The surface that the binder covered was mostly helical, with a stretch of nonpolar side chains bordered by several aspartates and glutamates. It belonged to a MazG nucleotide pyrophosphohydrolase from Eubacteriales.

Target sequence: MKKLNGKHVFQMAKIIKEANLKDELGDIIRKYQKSDKEGQEIDIEGAGVDAIMTVVACCGDDRVEQRIYDLLDDVFGKKFAEMELDEIAESFKELAQKNNLLSFFKSAGLLKQ

Starting sequence of the 73-residue minibinder: SSPAEIIALNREILRRLRSGSPESIEELLQQNRRLARQFRRMRPSRSERREAIELNSQILREAIDQLLAAKAQ

Predicted starting complex, target first:
Amino acid sequence: MKKLNGKHVFQMAKIIKEANLKDELGDIIRKYQKSDKEGQEIDIEGAGVDAIMTVVACCGDDRVEQRIYDLLDDVFGKKFAEMELDEIAESFKELAQKNNLLSFFKSAGLLKQ
Amino acid sequence: SSPAEIIALNREILRRLRSGSPESIEELLQQNRRLARQFRRMRPSRSERREAIELNSQILREAIDQLLAAKAQ
């Protein structure tokens, strides 16, 4: 599994734009920012998984779907479509543990604003 | 079928996931993906699309959480 980098931020920015996900991801980011301001302990890992699930769930066209798979294939180092479900679940957990996913999605959303 | 009918079917998928239905997680996810493709072809309204994305995200998150919980044991 690769660590997320600037290339992946650009790839995600294209996905967010083409799938029109700015509002949906913004809602997730604002929800967790509000909890932080209120002094509540934030589940950063869970928030990252929520953001990933929003992207995967976006109901985008075939090109958007292909961009999502291309990003995941590159990050996981194997074909996402061939992964078993329990392997996929562990990989998303590992990705959220190894990266600050909220910061990654904030960067990707801000690049095209 | 209509966008509202697809959303209702996906709400049932989420209920089945949460209730421990005899259907496998894989079967329910396959149903969800098929319904998502049908939904997109119907050209749903902006509000219907937002509702569907939130619902599909909950389905995927629930499935992930259940798979991780089963593996931890």

All structures and effects on binding were computed rather than measured, and they may be mistaken.

The binder's third helix supplied most of the interface, laying I53, L60, I64, L67 and L68 against the target while R46, R50, R61 and K71 paired with the target's acidic residues. Its second helix added contacts alongside. Each trial made replacements in the parent sequence, meaning the best design up to that point, and was judged against it.

In the first trial, with R61S, the predicted hold of the binder on the target loosened greatly. On the third helix, R61 had formed a salt bridge with the target's D50 and a hydrogen bond to the backbone of its G46. Serine is uncharged and probably too short to do either job, and the variant could not be placed on the target with confidence.

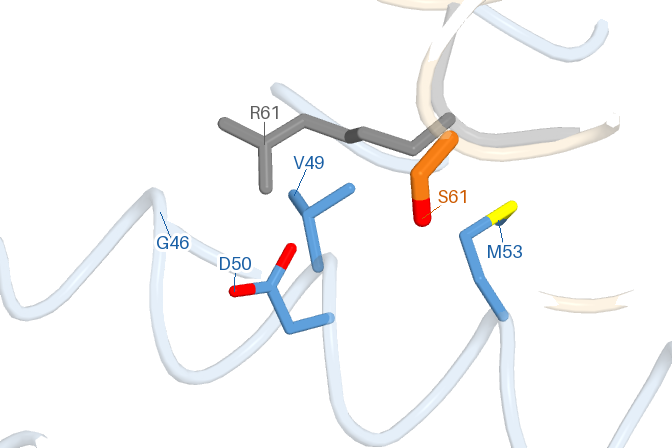
R61S is shown by the target's G46, V49 and D50, with the old side chain gray, the new one orange and target residues blue. Dashes in these pictures mark polar contacts in a single prediction; the text counts only contacts that most of the models share.

The pair R49N and I53V was likely a major setback. The binder's R49 had hydrogen-bonded to the backbone of target A19, while I53 had rested against target E24 and C58. Both replacements shortened a side chain and may have put those partners out of reach, but no reliable complex emerged, and neither could be blamed alone.

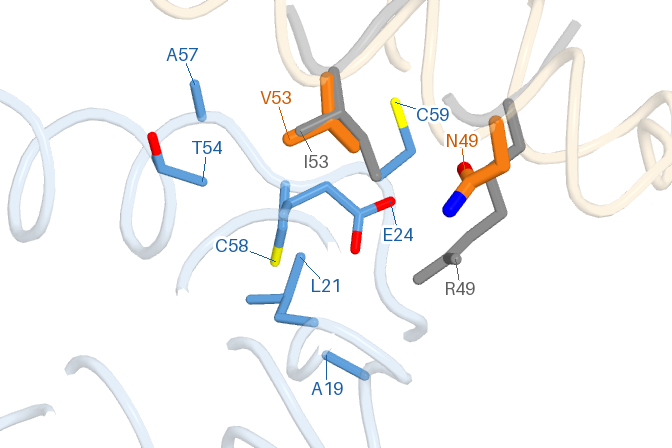
R49N and I53V are shown with the target's A19, L21, E24 and C58.

The model suggested that I25K left affinity for the target lower than before. I25, on the binder's second helix, had made no consistent contact with the target, and the variant's placement was uncertain, so contacts did not explain the loss.

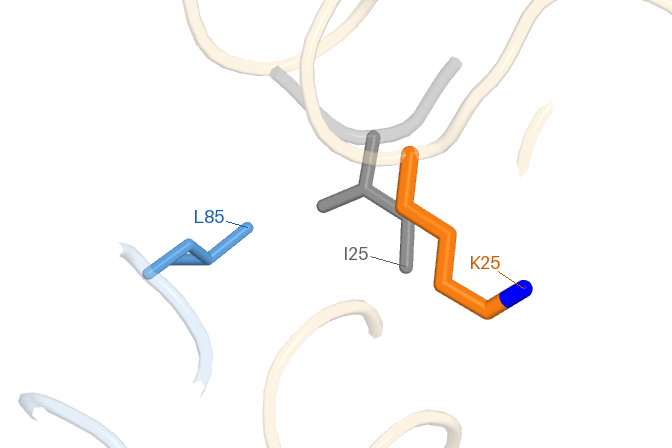
I25K is shown with the target's L85.

I judged R49H with L67G neutral for predicted binding. Histidine gave up the backbone hydrogen bond to target A19 and only grazed N20 and E24, while glycine lost the leucine's packing against target L85 and A89. The binder's E26 and L68 also lost contacts, though K71 settled against target D86. Why so much could be shed at no evident cost was unclear. The parent sequence was kept, as after every tie.

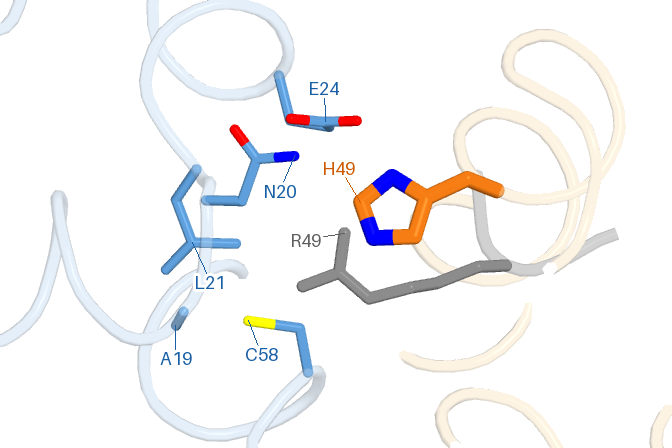
R49H is shown near the target's A19, N20 and E24.

When I64F was introduced into the binder, computed binding to the target improved greatly. On the third helix, isoleucine had reached only the target's A89, whereas phenylalanine lay against its V49, A89, F92 and K93. The larger ring apparently filled a mostly nonpolar hollow that had been left partly empty, a common way to bury more surface. I64F entered the parent sequence.

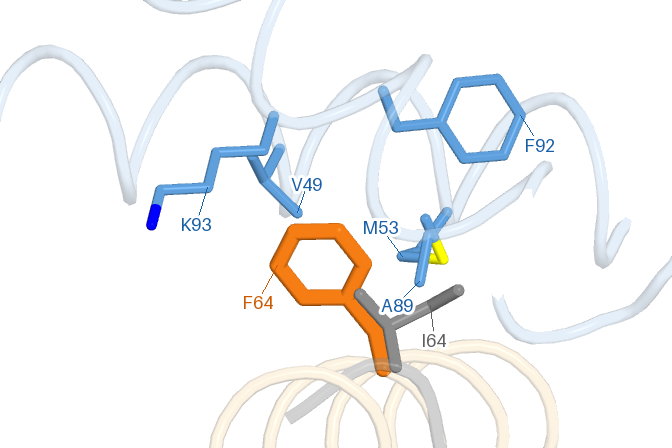
I64F is shown among the target's V49, M53, A89, F92 and K93.

With S57P and L68F, the binder was predicted to grip the target far worse. Its S57 had touched target M53 and hydrogen-bonded to T54, and its L68 had covered target A89, E90 and K93. No trustworthy arrangement was found for the variant. Proline within a helix breaks the backbone hydrogen bonding, making it a natural suspect, but the bulkier residue at position 68 may also have contributed.

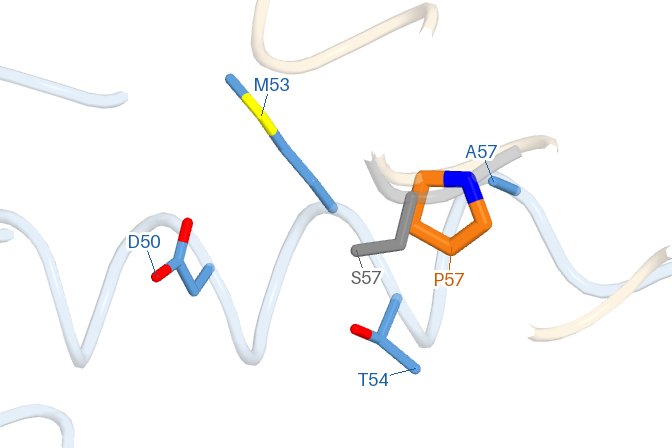
S57P is shown with the target's M53, T54 and A57.

With E26D, the modelled hold on the target was essentially unchanged. This second-helix residue leaned on the target's L85 both before and after. The replacement kept the charge and removed one methylene group, so the contact seemed not to depend on exact length.

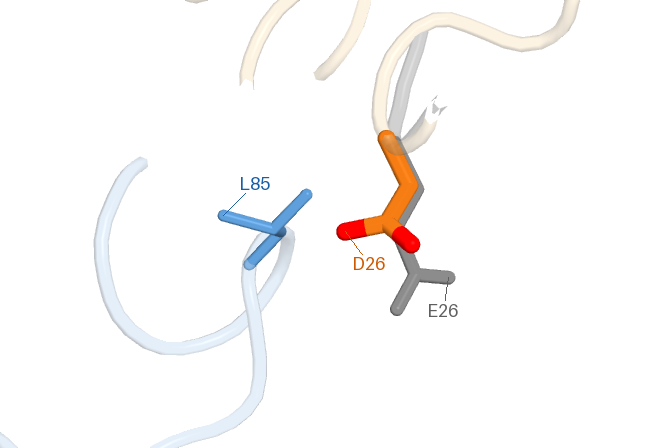
E26D is shown beside the target's L85.

Combining R50E with F64I was likely a severe setback, and it left the binder without a dependable position on the target. R50 had formed salt bridges with the target's E24 and D27, which a glutamate would be expected to repel. F64I, meanwhile, removed the ring that had brought a large gain. That reversal could have sufficed, so the cost of the charge change remained unknown.

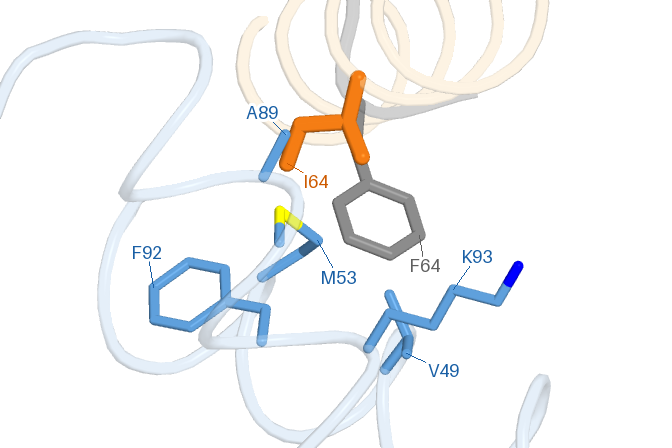
F64I is shown among the target's V49, A89, F92 and K93.

According to the model, L67W left affinity far lower than before. Leucine had sat against the target's L85 and A89, whereas tryptophan met L85 and the acidic D86. Farther off, the binder's R40 lost its contact with target D61, and R50 its salt bridge to target E24. The large ring may have nudged the whole binder out of position, a reminder that bulk which suits one site can fail a helical turn away.

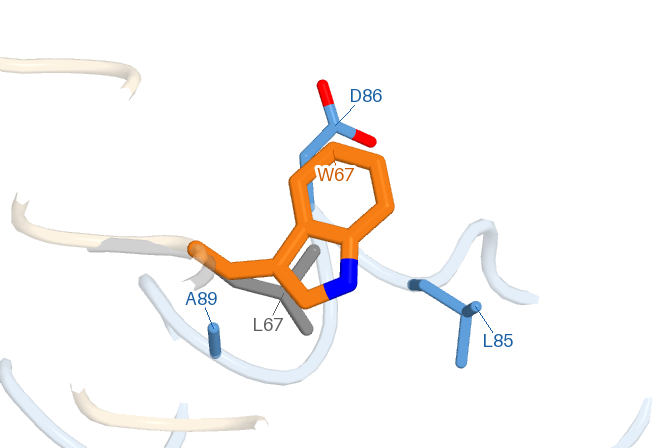
L67W is shown with the target's L85, D86 and A89.

I rated R50E with R61K a heavy loser for predicted binding. The new glutamate sat close to the target's D23 and E24, putting like charges where there had been attraction. Lysine preserved the salt bridge to target D50 but not arginine's contacts with G46 and V49, and the binder's F64 shifted from target V49 and K93 toward I88. Repulsion and the loss of arginine's broad hydrogen-bonding tip were both plausible causes.

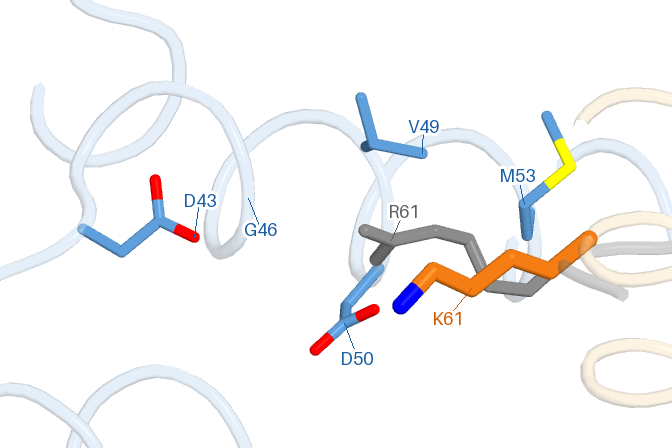
R61K is shown near the target's G46, V49 and D50.

Once R40H and N56E were introduced, predicted binding improved. On the second helix, histidine stayed against the target's G60 and D61 but gave up a backbone hydrogen bond to G60 and a salt bridge to D62. Glutamate only brushed target A57, where asparagine had packed. Elsewhere, the binder's R33 gained a hydrogen bond to the backbone of target C59, R37 a contact with target G60, and R49 a salt bridge to target D61. The benefit may have come from this wider resettling. Both replacements were carried forward, with neither singled out as the cause.

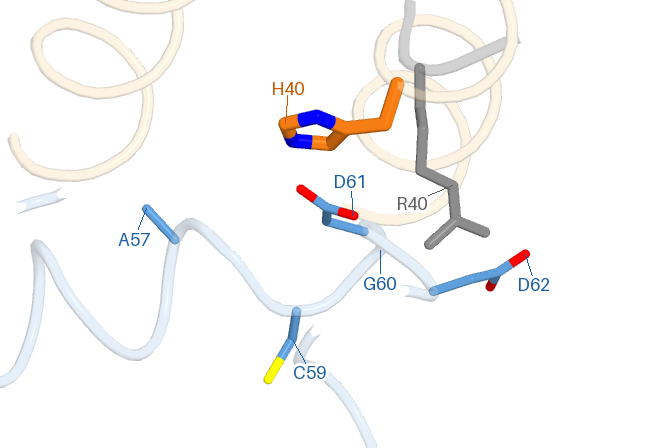
R40H is shown beside the target's G60, D61 and D62.

With R37L, the binder was expected to grip the target about as well as before. Leucine kept the contact with target G60 but could not form the salt bridge to E65. The binder's R33 took over that pairing and released the backbone of target C59, so a neighboring arginine may have covered the loss.

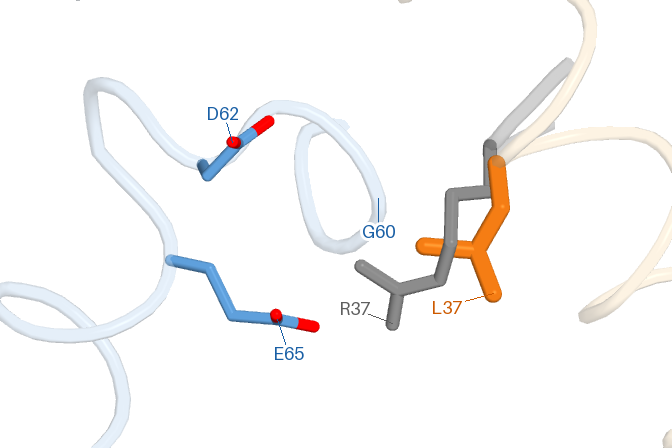
R37L is shown with the target's G60, D62 and E65.

With A36S and S57A, the computed hold on the target tightened. Binder position 36, on the second helix, only skimmed the surface near target G60 in either form, and alanine at 57 touched target M53 and T54 as serine had. Alanine favors helices and suits a nonpolar neighbor, which might have helped. The contacts offered no clear explanation, however, since the binder's R33 lost its backbone hydrogen bond to target C59 and its E54 came near the like-charged target D27. Both replacements joined the parent sequence.

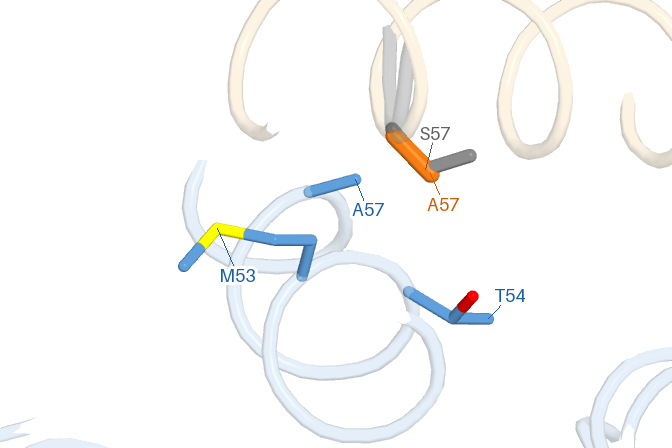
The binder's S57A is shown with the target's M53, T54 and A57.

E26R together with E54V was likely a wash. Arginine rested on the target's L85 as glutamate had, and valine removed the negative charge near target D27 while scarcely reaching E24. Any relief may have been offset along the third helix, where F64 traded target V49 and K93 for I88, and L67 lost target A89.

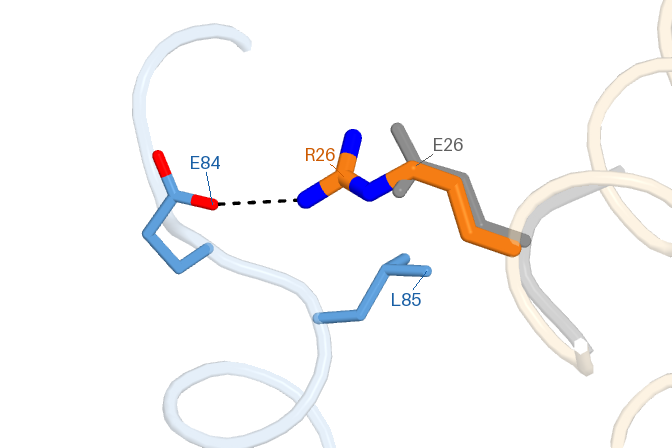
E26R is shown beside the target's E84 and L85.

The model indicated that E26R alone left affinity about where it had been. Arginine retained the contact with target L85 and added a salt bridge to E84. Charge pairs at the rim of an interface often yield little because water competes for both partners, which may have been the case here.

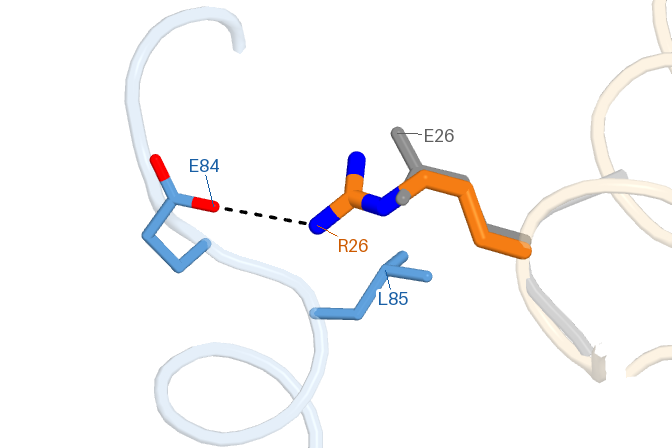
E26R on its own is shown with the target's E84 and L85.

I counted L29Y with R46Y as neutral for modelled binding. On the second helix, tyrosine took over leucine's contact with target L85. On the third, the other tyrosine exchanged a salt bridge to target D23 for a hydrogen bond to the same residue. Each position kept its partner, which probably explained the tolerance.

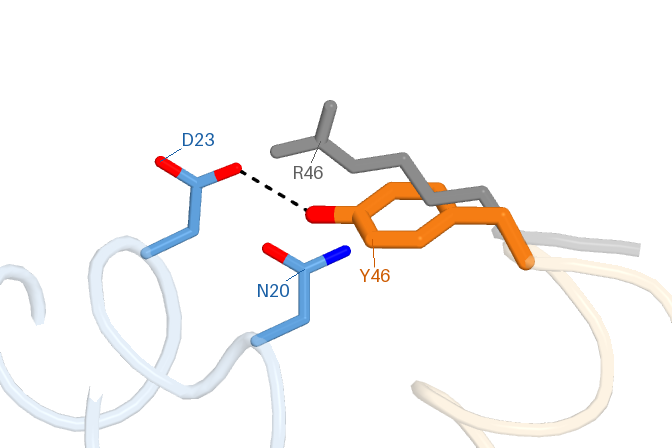
R46Y is shown near the target's N20 and D23.

When A57E was put into the binder, predicted binding weakened sharply. Glutamate still lay against the target's M53 and T54, but it brought a negative charge close to D50, the target partner of the binder's R61. The binder's R50 also lost its packing against target E24. A longer, acidic side chain seemed a poor match for a snug site beside an aspartate.

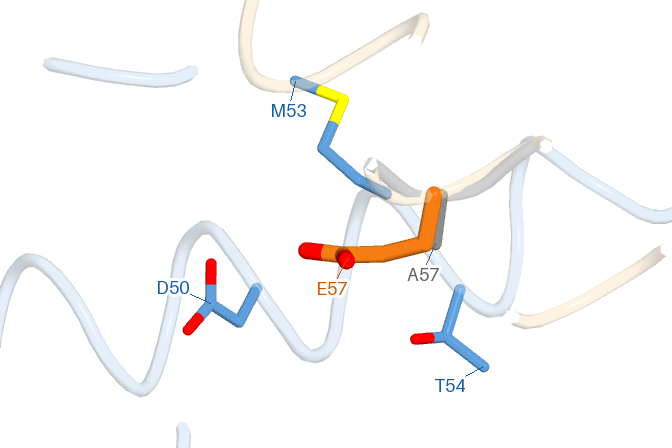
The binder's A57E is shown with the target's D50, M53 and T54.

With R37S and R50I, the binder gripped the target far worse in the model. Position 37 made only glancing contact with target G60 before and after. Isoleucine at 50 lost the salt bridge to target D27 and most of the contact with E24, and the binder's I53 came away from target L21. A new salt bridge from binder R49 to target E24 evidently did not compensate. Losing R50 was the likelier cause, although it was never tested alone.

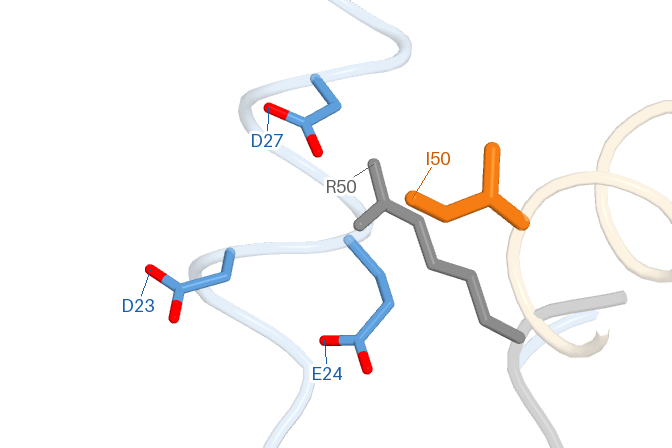
R50I is shown near the target's D23, E24 and D27.

With A57T and L67E, the predicted hold on the target loosened greatly. Threonine kept the packing against target M53 and T54 and added a hydrogen bond to T54, while glutamate still touched target L85 and A89. The contacts thus revealed little harm. Placing a charge against nonpolar residues may have been costly, as may fitting a branched threonine into the helix, and the trial could not separate the two.

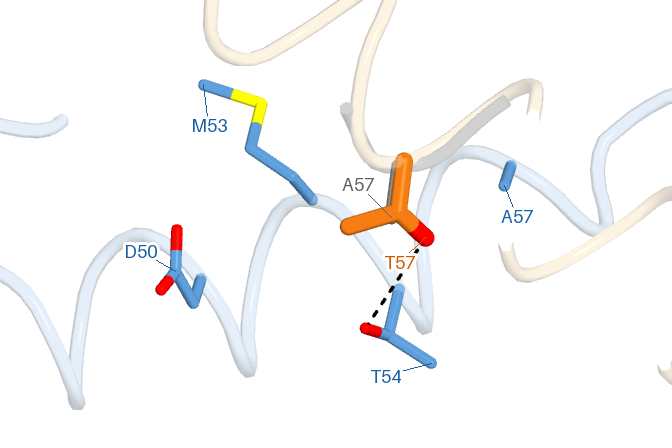
The binder's A57T is shown with the target's D50, M53 and T54.

The best design overall carried A36S, R40H, N56E, S57A and I64F. It was predicted to bind far better than the starting design, and its interface was modelled with confidence.

Final sequence: SSPAEIIALNREILRRLRSGSPESIEELLQQNRRLSRQFHRMRPSRSERREAIELEAQILREAFDQLLAAKAQ

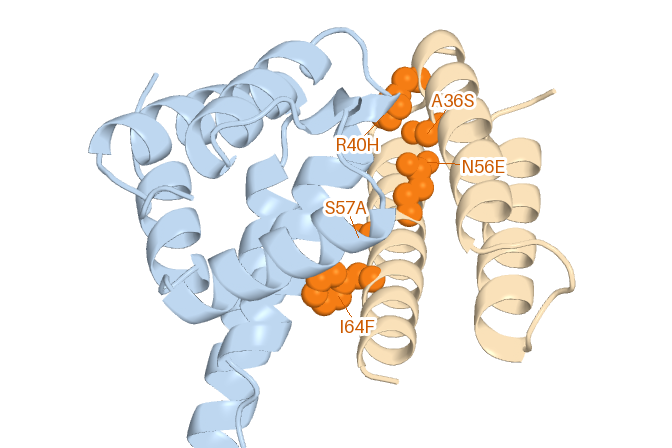
The whole final complex is shown with the target pale blue, the binder pale orange and the side chains that differ from the start as orange spheres.

Taken together, the predictions favored a binder whose third helix offered a closely fitted nonpolar face. The clearest gain came from phenylalanine at 64, lodged among the target's V49, M53, A89, F92 and K93. The binder's I53, L60, L67 and L68 continued that face, with a small residue at 57 against target M53 and T54. Around it, the predictions favored positive charges facing the target's acids, above all arginine at 61 for target D50 and the G46 backbone and, judging from paired replacements, arginine at 50 for target E24 and D27. The binder's H40 with E56, and S36 with A57, were favored as pairs, while positions 26, 29, 37 and 46 accepted other side chains without a net gain.

The predictions argued against serine at binder position 61, glutamate at 57, tryptophan at 67 and lysine at 25. With less certainty about the individual cause, they also disfavored designs that put proline or threonine at 57, placed an acid at 50 or 67, or shortened both 49 and 53.